User: The chemical problem is to cover a patch of strands and loops where greasy, polar and charged side chains lie close together, repaying each for the water it loses. The target is the bacterial large ribosomal subunit protein bL21: MFAIIEVGGKQYRVTKSDTIEVEKLKVDSDKEIVLDKVLLFCAEKEVKIGQPYLKEVKVIAQVLGQFKAKKVISFKYRRRKASHSKVGHRQQLTRLKIKEIKSG

The starting minibinder, of 85 residues, is: GSEEDRRNYRRIIRSLRELARRVKSKRVKRLANELIRVVERAFRKRADVDYRKISLKVDALASLPSPSMQLKILRFLVREVRAAQ

Predicted structure:
């Protein structure tokens, strides 16, 4: 049993107990949230396909925390010109644990 | 962008070819090959297709336990890509 969900314009294949990292969501740690943009649901004997979303399928996730992804530093002489500081950026992420996938 | 579309397109074609090679069902093999042709045509014509969403559904095919479930997704994807042309 799994679902394909959409969060922040990106898609994730999830099953119960998975941990995923999505674009930062403004949510409190330790709260449960409902991910209701479900594109596909597959159970042992059944597949449901959203057009574009399945209204009857809910994905329950627990917010584990907010994190910054590994720092990425770009080194190009034409982009580093006159730089008195190095350019680094870290994507902000929300870590979610998939608690349950409810159909119906 | 255009580069992400190309990457997803290539992934779709590769995954469908692998599926067609491995499955025992002639119906699944035939429909996988049909989806390949339809996706290739859509890409050449620059049709407005969401290749990322299609790629995710194609990737799920390998996880499905039965040919009937695979056919349901494949039929849906053929119709969806054709409708975008």
């Amino acid at each position: 049993m799994f679902a394909i969900i959409e969060v922040g314009g990106k898609q994730y294949r999830v099953t119960k107990s998975d941990t995923i990292e999505v674009e930062k969501l403004k949510v409190d740690s330790d709260k449960e949230i409902v991910l209701d943009k479900v594109l596909l649901f597959c159970a042992e004997k059944e597949v449901k396909i959203g057009q574009p979303y399945l209204k009857e399928v809910k994905v329950i996730a627990q917010v584990l925390g907010q994190f910054k992804a590994k720092k990425v530093i770009s080194f190009k002489y034409r982009r580093r010109k006159a730089s008195h500081s190095k350019v680094g950026h870290r994507q902000q992420l929300t870590r979610l644990k998939i608690k349950e996938i409810k159909s119906g | 962008g255009s580069e992400e579309d190309r990457r997803n397109y290539r992934r779709i074609i590769r995954s469908l070819r692998e599926l067609a090679r491995r499955v025992k069902s002639k119906r699944v093999k035939r429909l996988a090959n049909e989806l390949i042709r339809v996706v290739e045509r859509a890409f050449r014509k620059r049709a407005d297709v969401d290749y990322r969403k299609i790629s995710l559904k194609v990737d799920a095919l390998a996880s499905l336990p039965s040919p009937s479930m695979q056919l349901k997704i494949l039929r849906f994807l053929v119709r969806e890509v054709r409708a975008a042309q």

What evidence is there to go on?

Reply: Every structure and binding verdict here is computed rather than measured. Each design is compared with the parent sequence, the best one so far. That is initially the starting binder, for which no reliable bound arrangement emerges. Numbered residues are the binder's unless assigned to the target.

User: With A60->L and I73->M, is binding predicted to be less or more avid?

Reply: Less avid. Position 60 in helix 3 gains bulk, and position 73 in helix 4 gains flexibility. Neither sequence docks convincingly, so contacts cannot explain the loss.

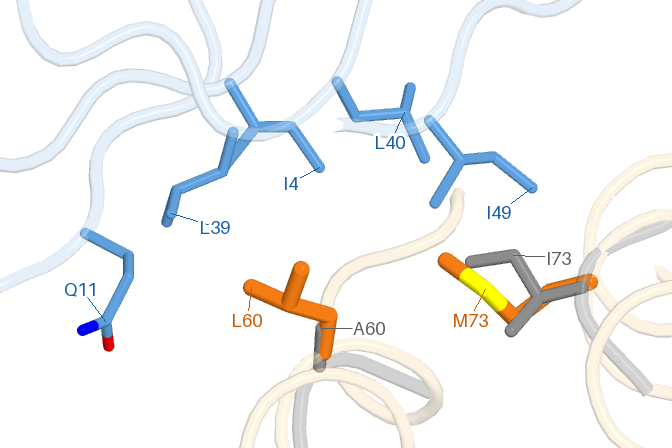
A60->L and I73->M near target I4, L39 and L40, with the old binder laid onto the new pose, old side chains gray, new ones orange and target residues blue. Each close-up shows one of several predicted models, with close polar atoms joined by dashes; the description keeps to bonds found in a majority of the models.

User: Does the model have it binding better with A60->I and M69->Q?

Reply: No, worse. Helix 3 gains a branched hydrocarbon, while helix 4 trades a greasy methionine for an amide. The placement stays uncertain, as does the cause.

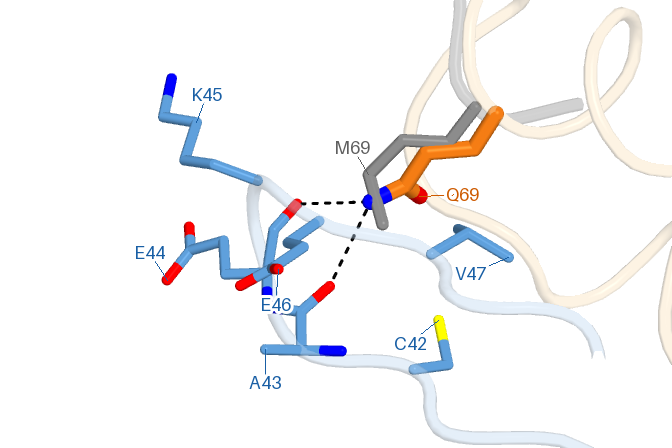
M69->Q beside target K45, E46 and V47.

User: How would predicted binding shift with R52->L and L56->F?

Reply: It would probably not shift. Removing a charge and adding a ring make helix 3 more hydrophobic, yet no dependable interface appears. The parent sequence stays.

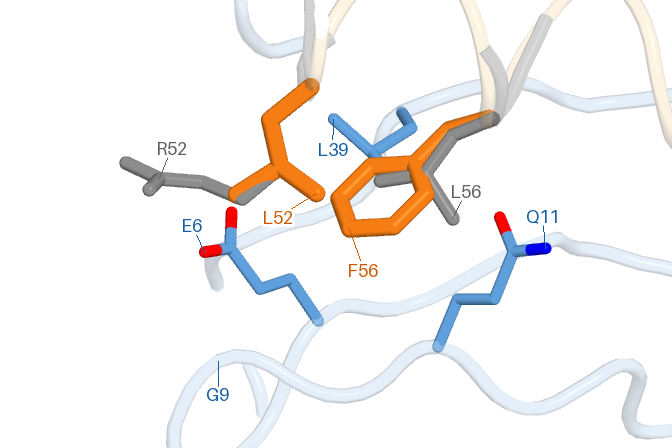
R52->L and L56->F near target E6, Q11 and L39, with the old binder laid onto the new pose.

User: Is a design with K53->R, K57->R and P65->A expected to bind more tightly or more loosely?

Reply: Neither; it binds about as well. Both helix 3 positions keep their positive charge, and the following loop loses a rigid proline. The docking remains unresolved, and none is kept.

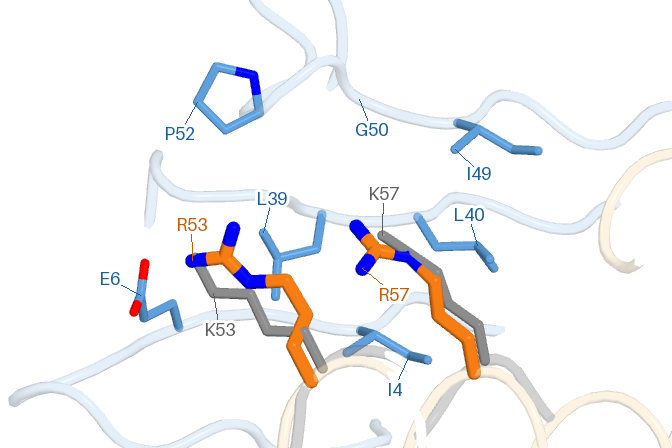
K53->R and K57->R near target E6, L39 and L40.

User: What is the computed net effect of M69->V, I73->F and F76->L?

Reply: A net loss. These replacements reshape the hydrophobic side chains of helix 4, but there is no trustworthy complex to show which matters.

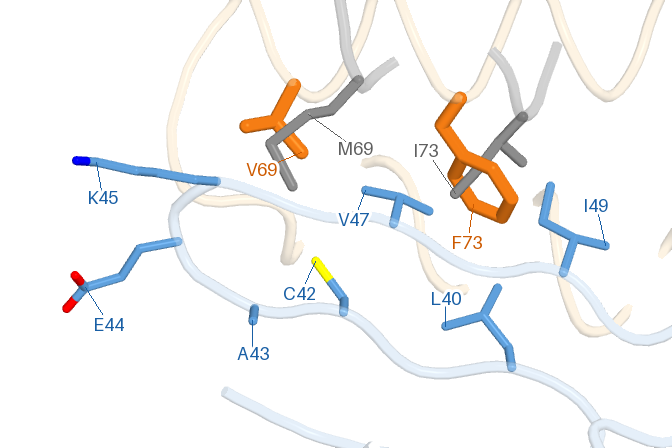
M69->V and I73->F near target L40, V47 and I49.

User: Do A60->V, K72->Q and F76->L make predicted binding less or more avid?

Reply: Less avid. Helix 3 gains a little bulk, while helix 4 loses a charge and a ring. Again, no reliable contacts account for the result.

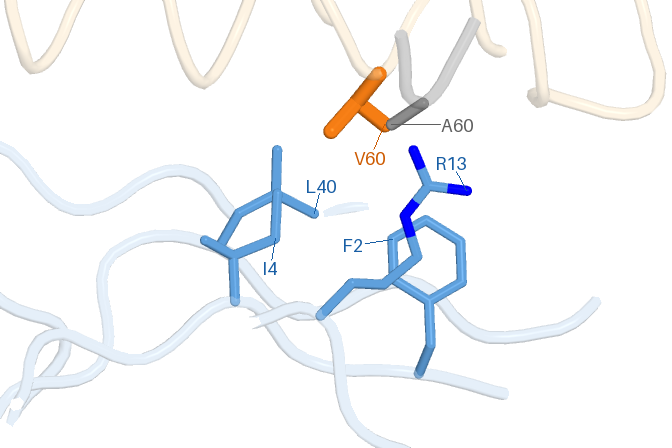
A60->V near target F2, I4 and L40.

User: Is binding expected to improve with R52->Q, S63->A and F76->M?

Reply: No, it worsens. Helix 3 gives up a charge and a hydroxyl, and helix 4 its ring. Every design lacking F76 has fared worse, though always with other replacements and without a settled position on the target.

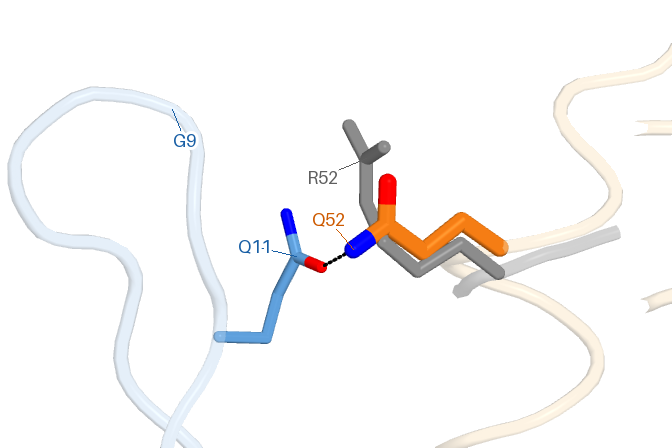
R52->Q beside target G9 and Q11.

User: How would modelled binding shift with A60->D, L64->F and I73->A?

Reply: It would likely weaken. An acid enters helix 3, a ring enters the next loop, and helix 4 loses hydrophobic bulk. The complex is too uncertain to single out a cause.

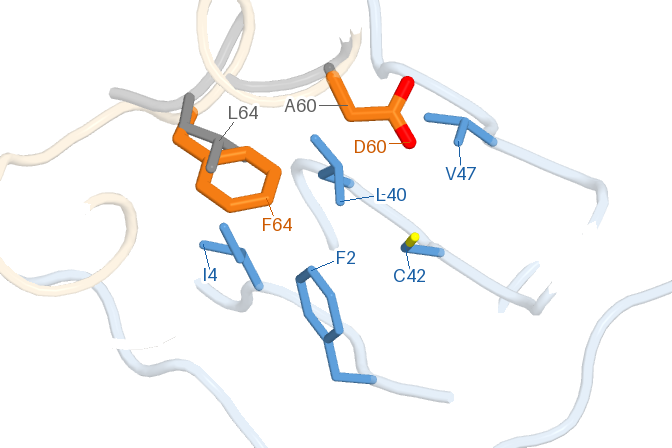
A60->D and L64->F near target F2, L40 and C42, with the old binder laid onto the new pose.

User: With P67->A and V78->I, is the predicted hold tighter or looser?

Reply: Looser. Both lie in helix 4, where losing proline could alter the backbone, but no credible interface is available to check that. The starting binder remains the parent sequence.

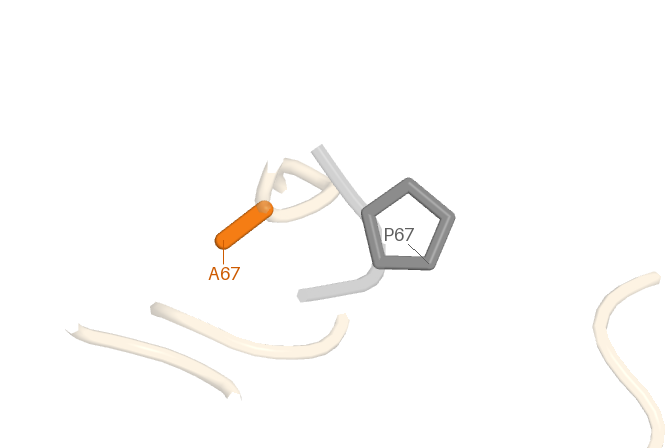
P67->A, with the old binder laid onto the new pose and no target residue close enough to draw.

User: What net effect is predicted for K57->F and L64->I?

Reply: A large net gain, and a well-defined complex appears. F57 in helix 3 rests against target I4, L39 and L40, while I64 in the loop meets target C42. A ring plausibly suits that hydrocarbon cluster better than a charged lysine, which is costly to strip of water. The replacements arrive together, so neither earns sole credit. This design becomes the parent sequence.

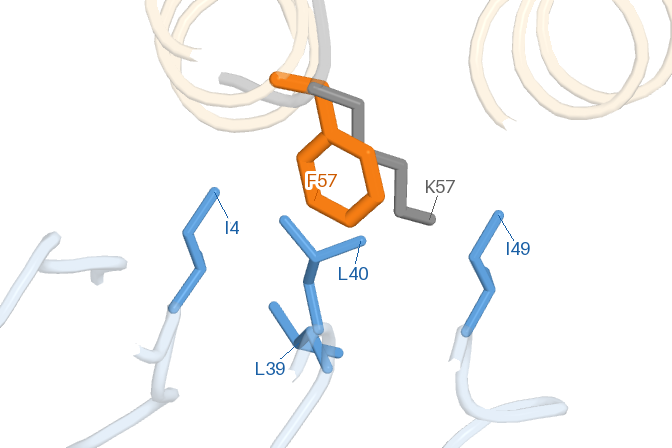
K57->F beside target I4, L39 and L40.

User: Do L56->N and F57->L give less or more avid binding in the model?

Reply: Far less avid, and the defined docking disappears. In the parent sequence, L56 lies against target I4, Q11 and Y12, next to the cluster F57 covers. Making one polar and the other smaller probably undermines the hydrophobic center of the interface.

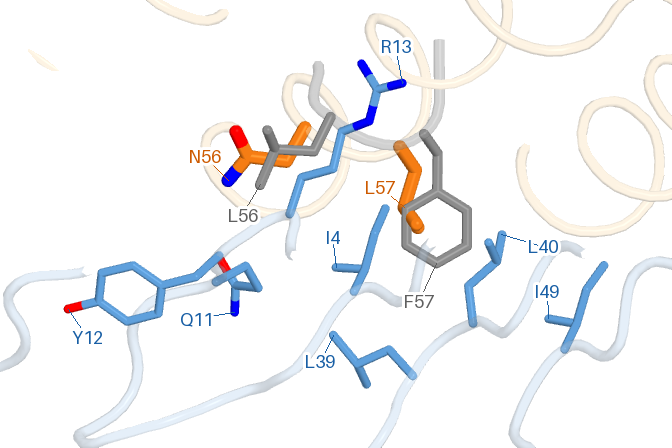
L56->N and F57->L near target I4, Y12, L39 and L40.

User: Is binding predicted to be better with F57->Y and K72->H?

Reply: No, worse. Y57 keeps target I4 and L40 but loses target L39. In helix 4, H72 touches target V47 and I49 but lacks the lysine's hydrogen bond to the backbone of target V47. R52 gains contact with target K10, while D50 loses its hydrogen bond to target Q11. Either an awkward tyrosine hydroxyl or the missing bonds could be responsible.

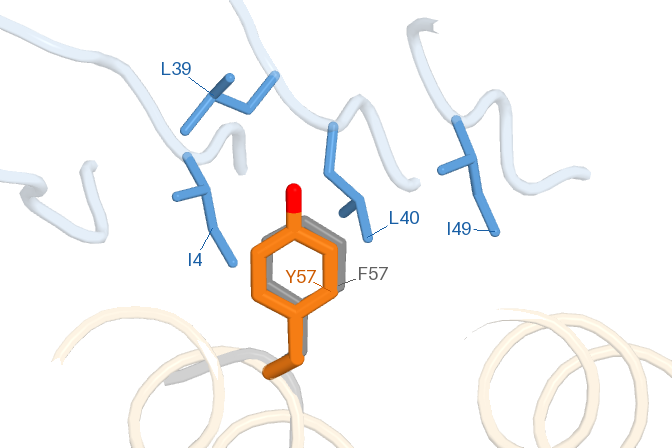
F57->Y beside target I4, L39 and L40.

User: How would A60->I and M69->N shift the computed binding?

Reply: It would likely weaken. A60 touches only target F2, whereas I60 also reaches target I4, R13 and L40. However, M69 lies along target K45, E46 and V47, and the shorter N69 retains only the valine. S63 loses its hydrogen bond to target R13, I64 leaves target C42, and K72 stops nestling against target V47. Extra bulk at 60 may push its neighbors away, so more contact at one position need not help.

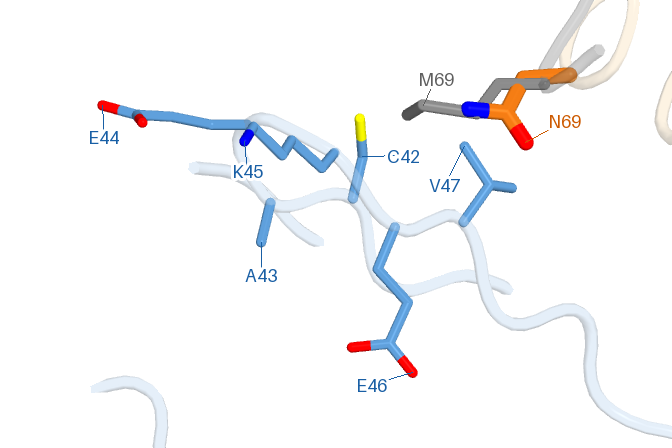
M69->N near target K45, E46 and V47.

User: Are R52->K, D59->N and I73->E expected to tighten or loosen binding?

Reply: They loosen it greatly, leaving no reliable complex. In the parent sequence, R52 hydrogen-bonds to the backbone of target Q11, D59 only grazes target R13, and I73 sits against target L40 and V47. Placing a carboxylate on those hydrocarbons is a likely cause, though it is not isolated.

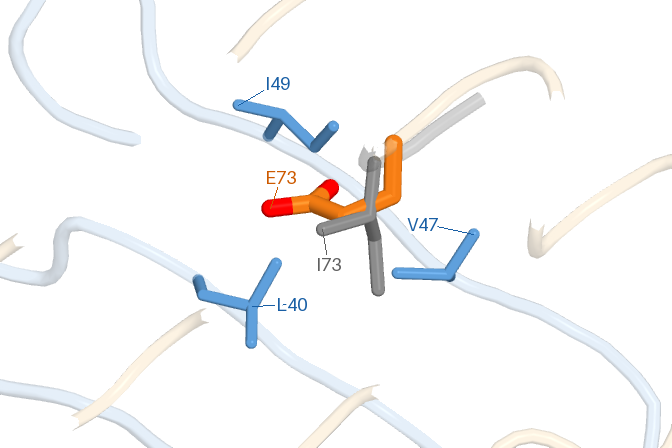
I73->E near target L40, V47 and I49, with the variant laid onto the earlier design's pose.

User: What is the modelled net effect of F57->R and I73->V?

Reply: A large net loss. R57 gives up the ring's close fit and merely brushes target L39, I49, G50 and P52. V73 keeps target V47 but exchanges target L40 for I49. S63 now reaches target F2, and F76 target Q51, but D50 loses its bond to target Q11, K53 leaves target L39, and L56 leaves target Y12. The binder seems to shift when a charge replaces the central ring.

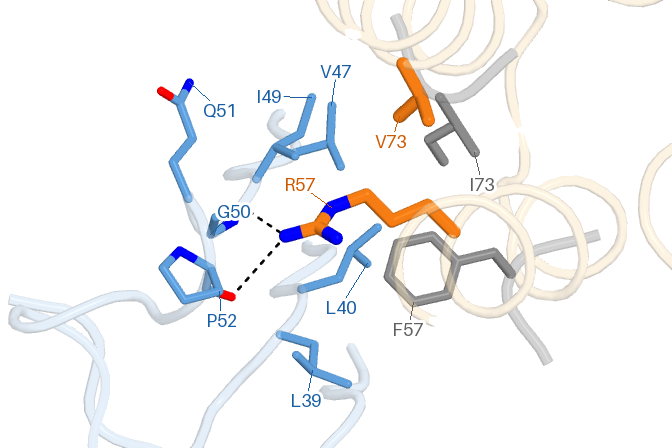
F57->R and I73->V near target L39, L40, V47 and I49.

User: With D50->N, R52->N and S63->E, is predicted binding less or more avid?

Reply: More avid. N50, in the loop before helix 3, preserves the hydrogen bond to target Q11. N52 keeps the bond to that glutamine's backbone and adds one to its side chain, as suits an amide that can both donate and accept. E63 turns the serine's hydrogen bond with target R13 into a salt bridge and leans on target F2. I73 also gains target I49. Better polar pairing around an intact core probably explains the gain, and all three pass into the new parent sequence.

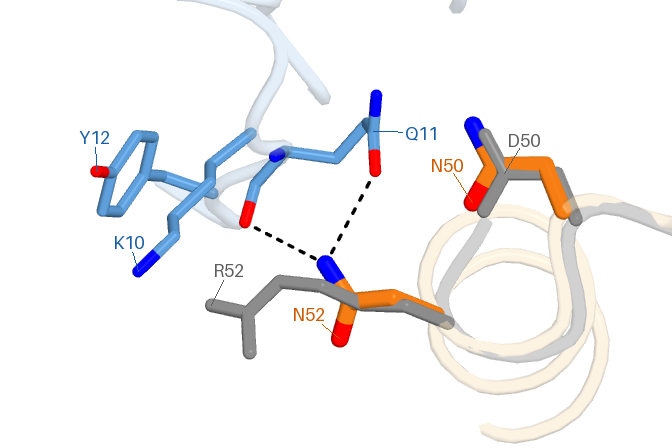
D50->N and R52->N beside target K10, Q11 and Y12.

User: Does the model favor binding with N50->Q, L56->Q and R79->Q?

Reply: No, it is far worse. The longer Q50 loses the bond to target Q11 and finds no lasting partner. Q56 keeps target I4 and Q11 but loses target Y12, while position 79 stays out of steady contact either way. I64 picks up target F2 as E63 loses it, and I73 leaves target I49. Amide reach at 50 and hydrophobicity at 56 may both matter.

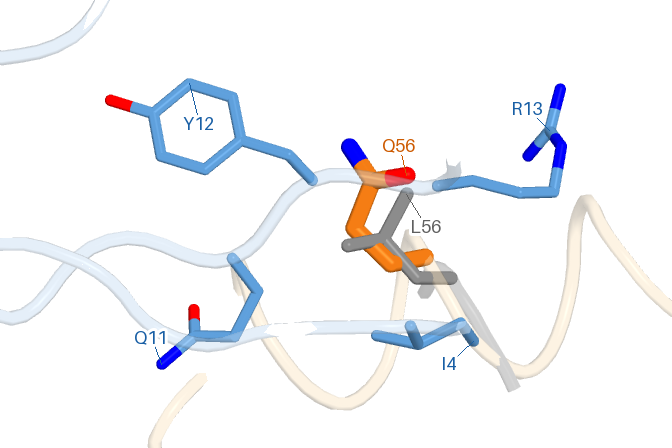
L56->Q beside target I4, Q11 and Y12.

User: How would predicted binding shift with N52->L and F57->L?

Reply: It would likely weaken sharply. L52 loses both hydrogen bonds and only skims target Q11. L57 holds target L40 but no longer reaches target I4 or L39. F76 gains target Q51, while K53 leaves target Q11 and L56 leaves target Y12. Leucine apparently supplies neither the polar group needed at 52 nor the breadth needed at 57.

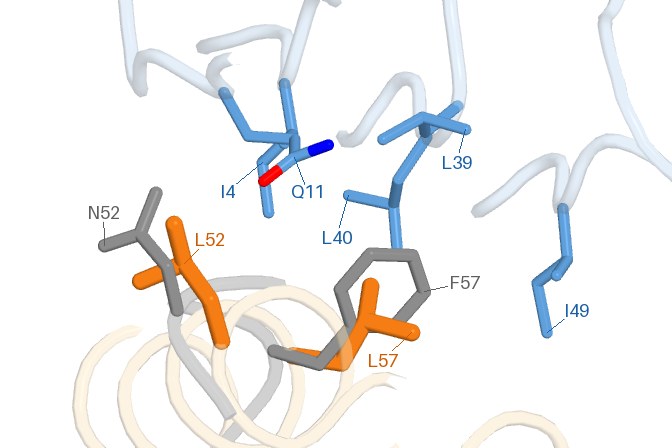
N52->L and F57->L near target I4, Q11, L39 and L40.

User: Are K53->R, E63->Y and I64->N expected to give a tighter or looser hold?

Reply: Much looser. R53 touches target Q11 and L39 just as the lysine does. Y63 bonds to the backbone of target M1 and contacts target F2, C42 and A43, but forfeits the salt bridge to target R13. N64 only grazes target C42 and A43, and I73 slips off target L40 and I49. The new contacts evidently fail to repay the lost charge pair and hydrophobic fit.

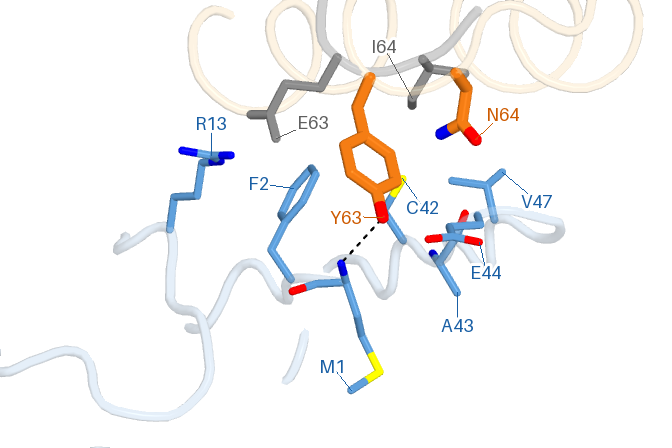
E63->Y and I64->N near target M1, F2, R13 and C42.

User: Which design comes out best, and what does this target want?

Reply: The best carries D50->N, R52->N, K57->F, S63->E and L64->I, and its predicted binding is far stronger than the starting binder's: GSEEDRRNYRRIIRSLRELARRVKSKRVKRLANELIRVVERAFRKRADVNYNKISLFVDALAEIPSPSMQLKILRFLVREVRAAQ

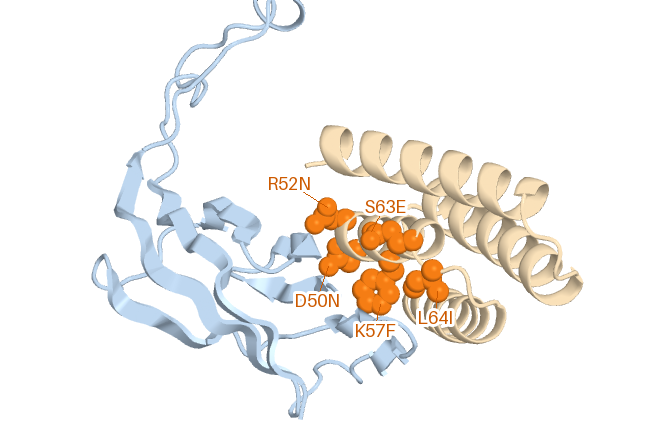
The whole final complex, with the target pale blue, the binder pale orange and side chains that differ from the start as orange spheres.

The predictions favor a hydrophobic center on the target's strands. Phenylalanine at 57 covers target I4, L39 and L40, with leucine at 56 against target I4 and Y12, a small alanine at 60 against target F2, and isoleucine at 64 against target C42. Helix 4 extends the cover, with M69 along target K45 to V47, I73 on target L40, V47 and I49, and F76 on target I49.

Around that center, they favor matched polar groups: short amides at 50 and 52 for target Q11, glutamate at 63 for target R13, and lysine at 72 for the backbone of target V47. K53 adds a long side chain across target Q11 and L39.

They argue against charge at 57 or 73, amides at 56, 64 or 69, extra bulk at 60, and replacing the phenylalanine at 57 or 76. Because every design combines replacements, each of these preferences is an inference.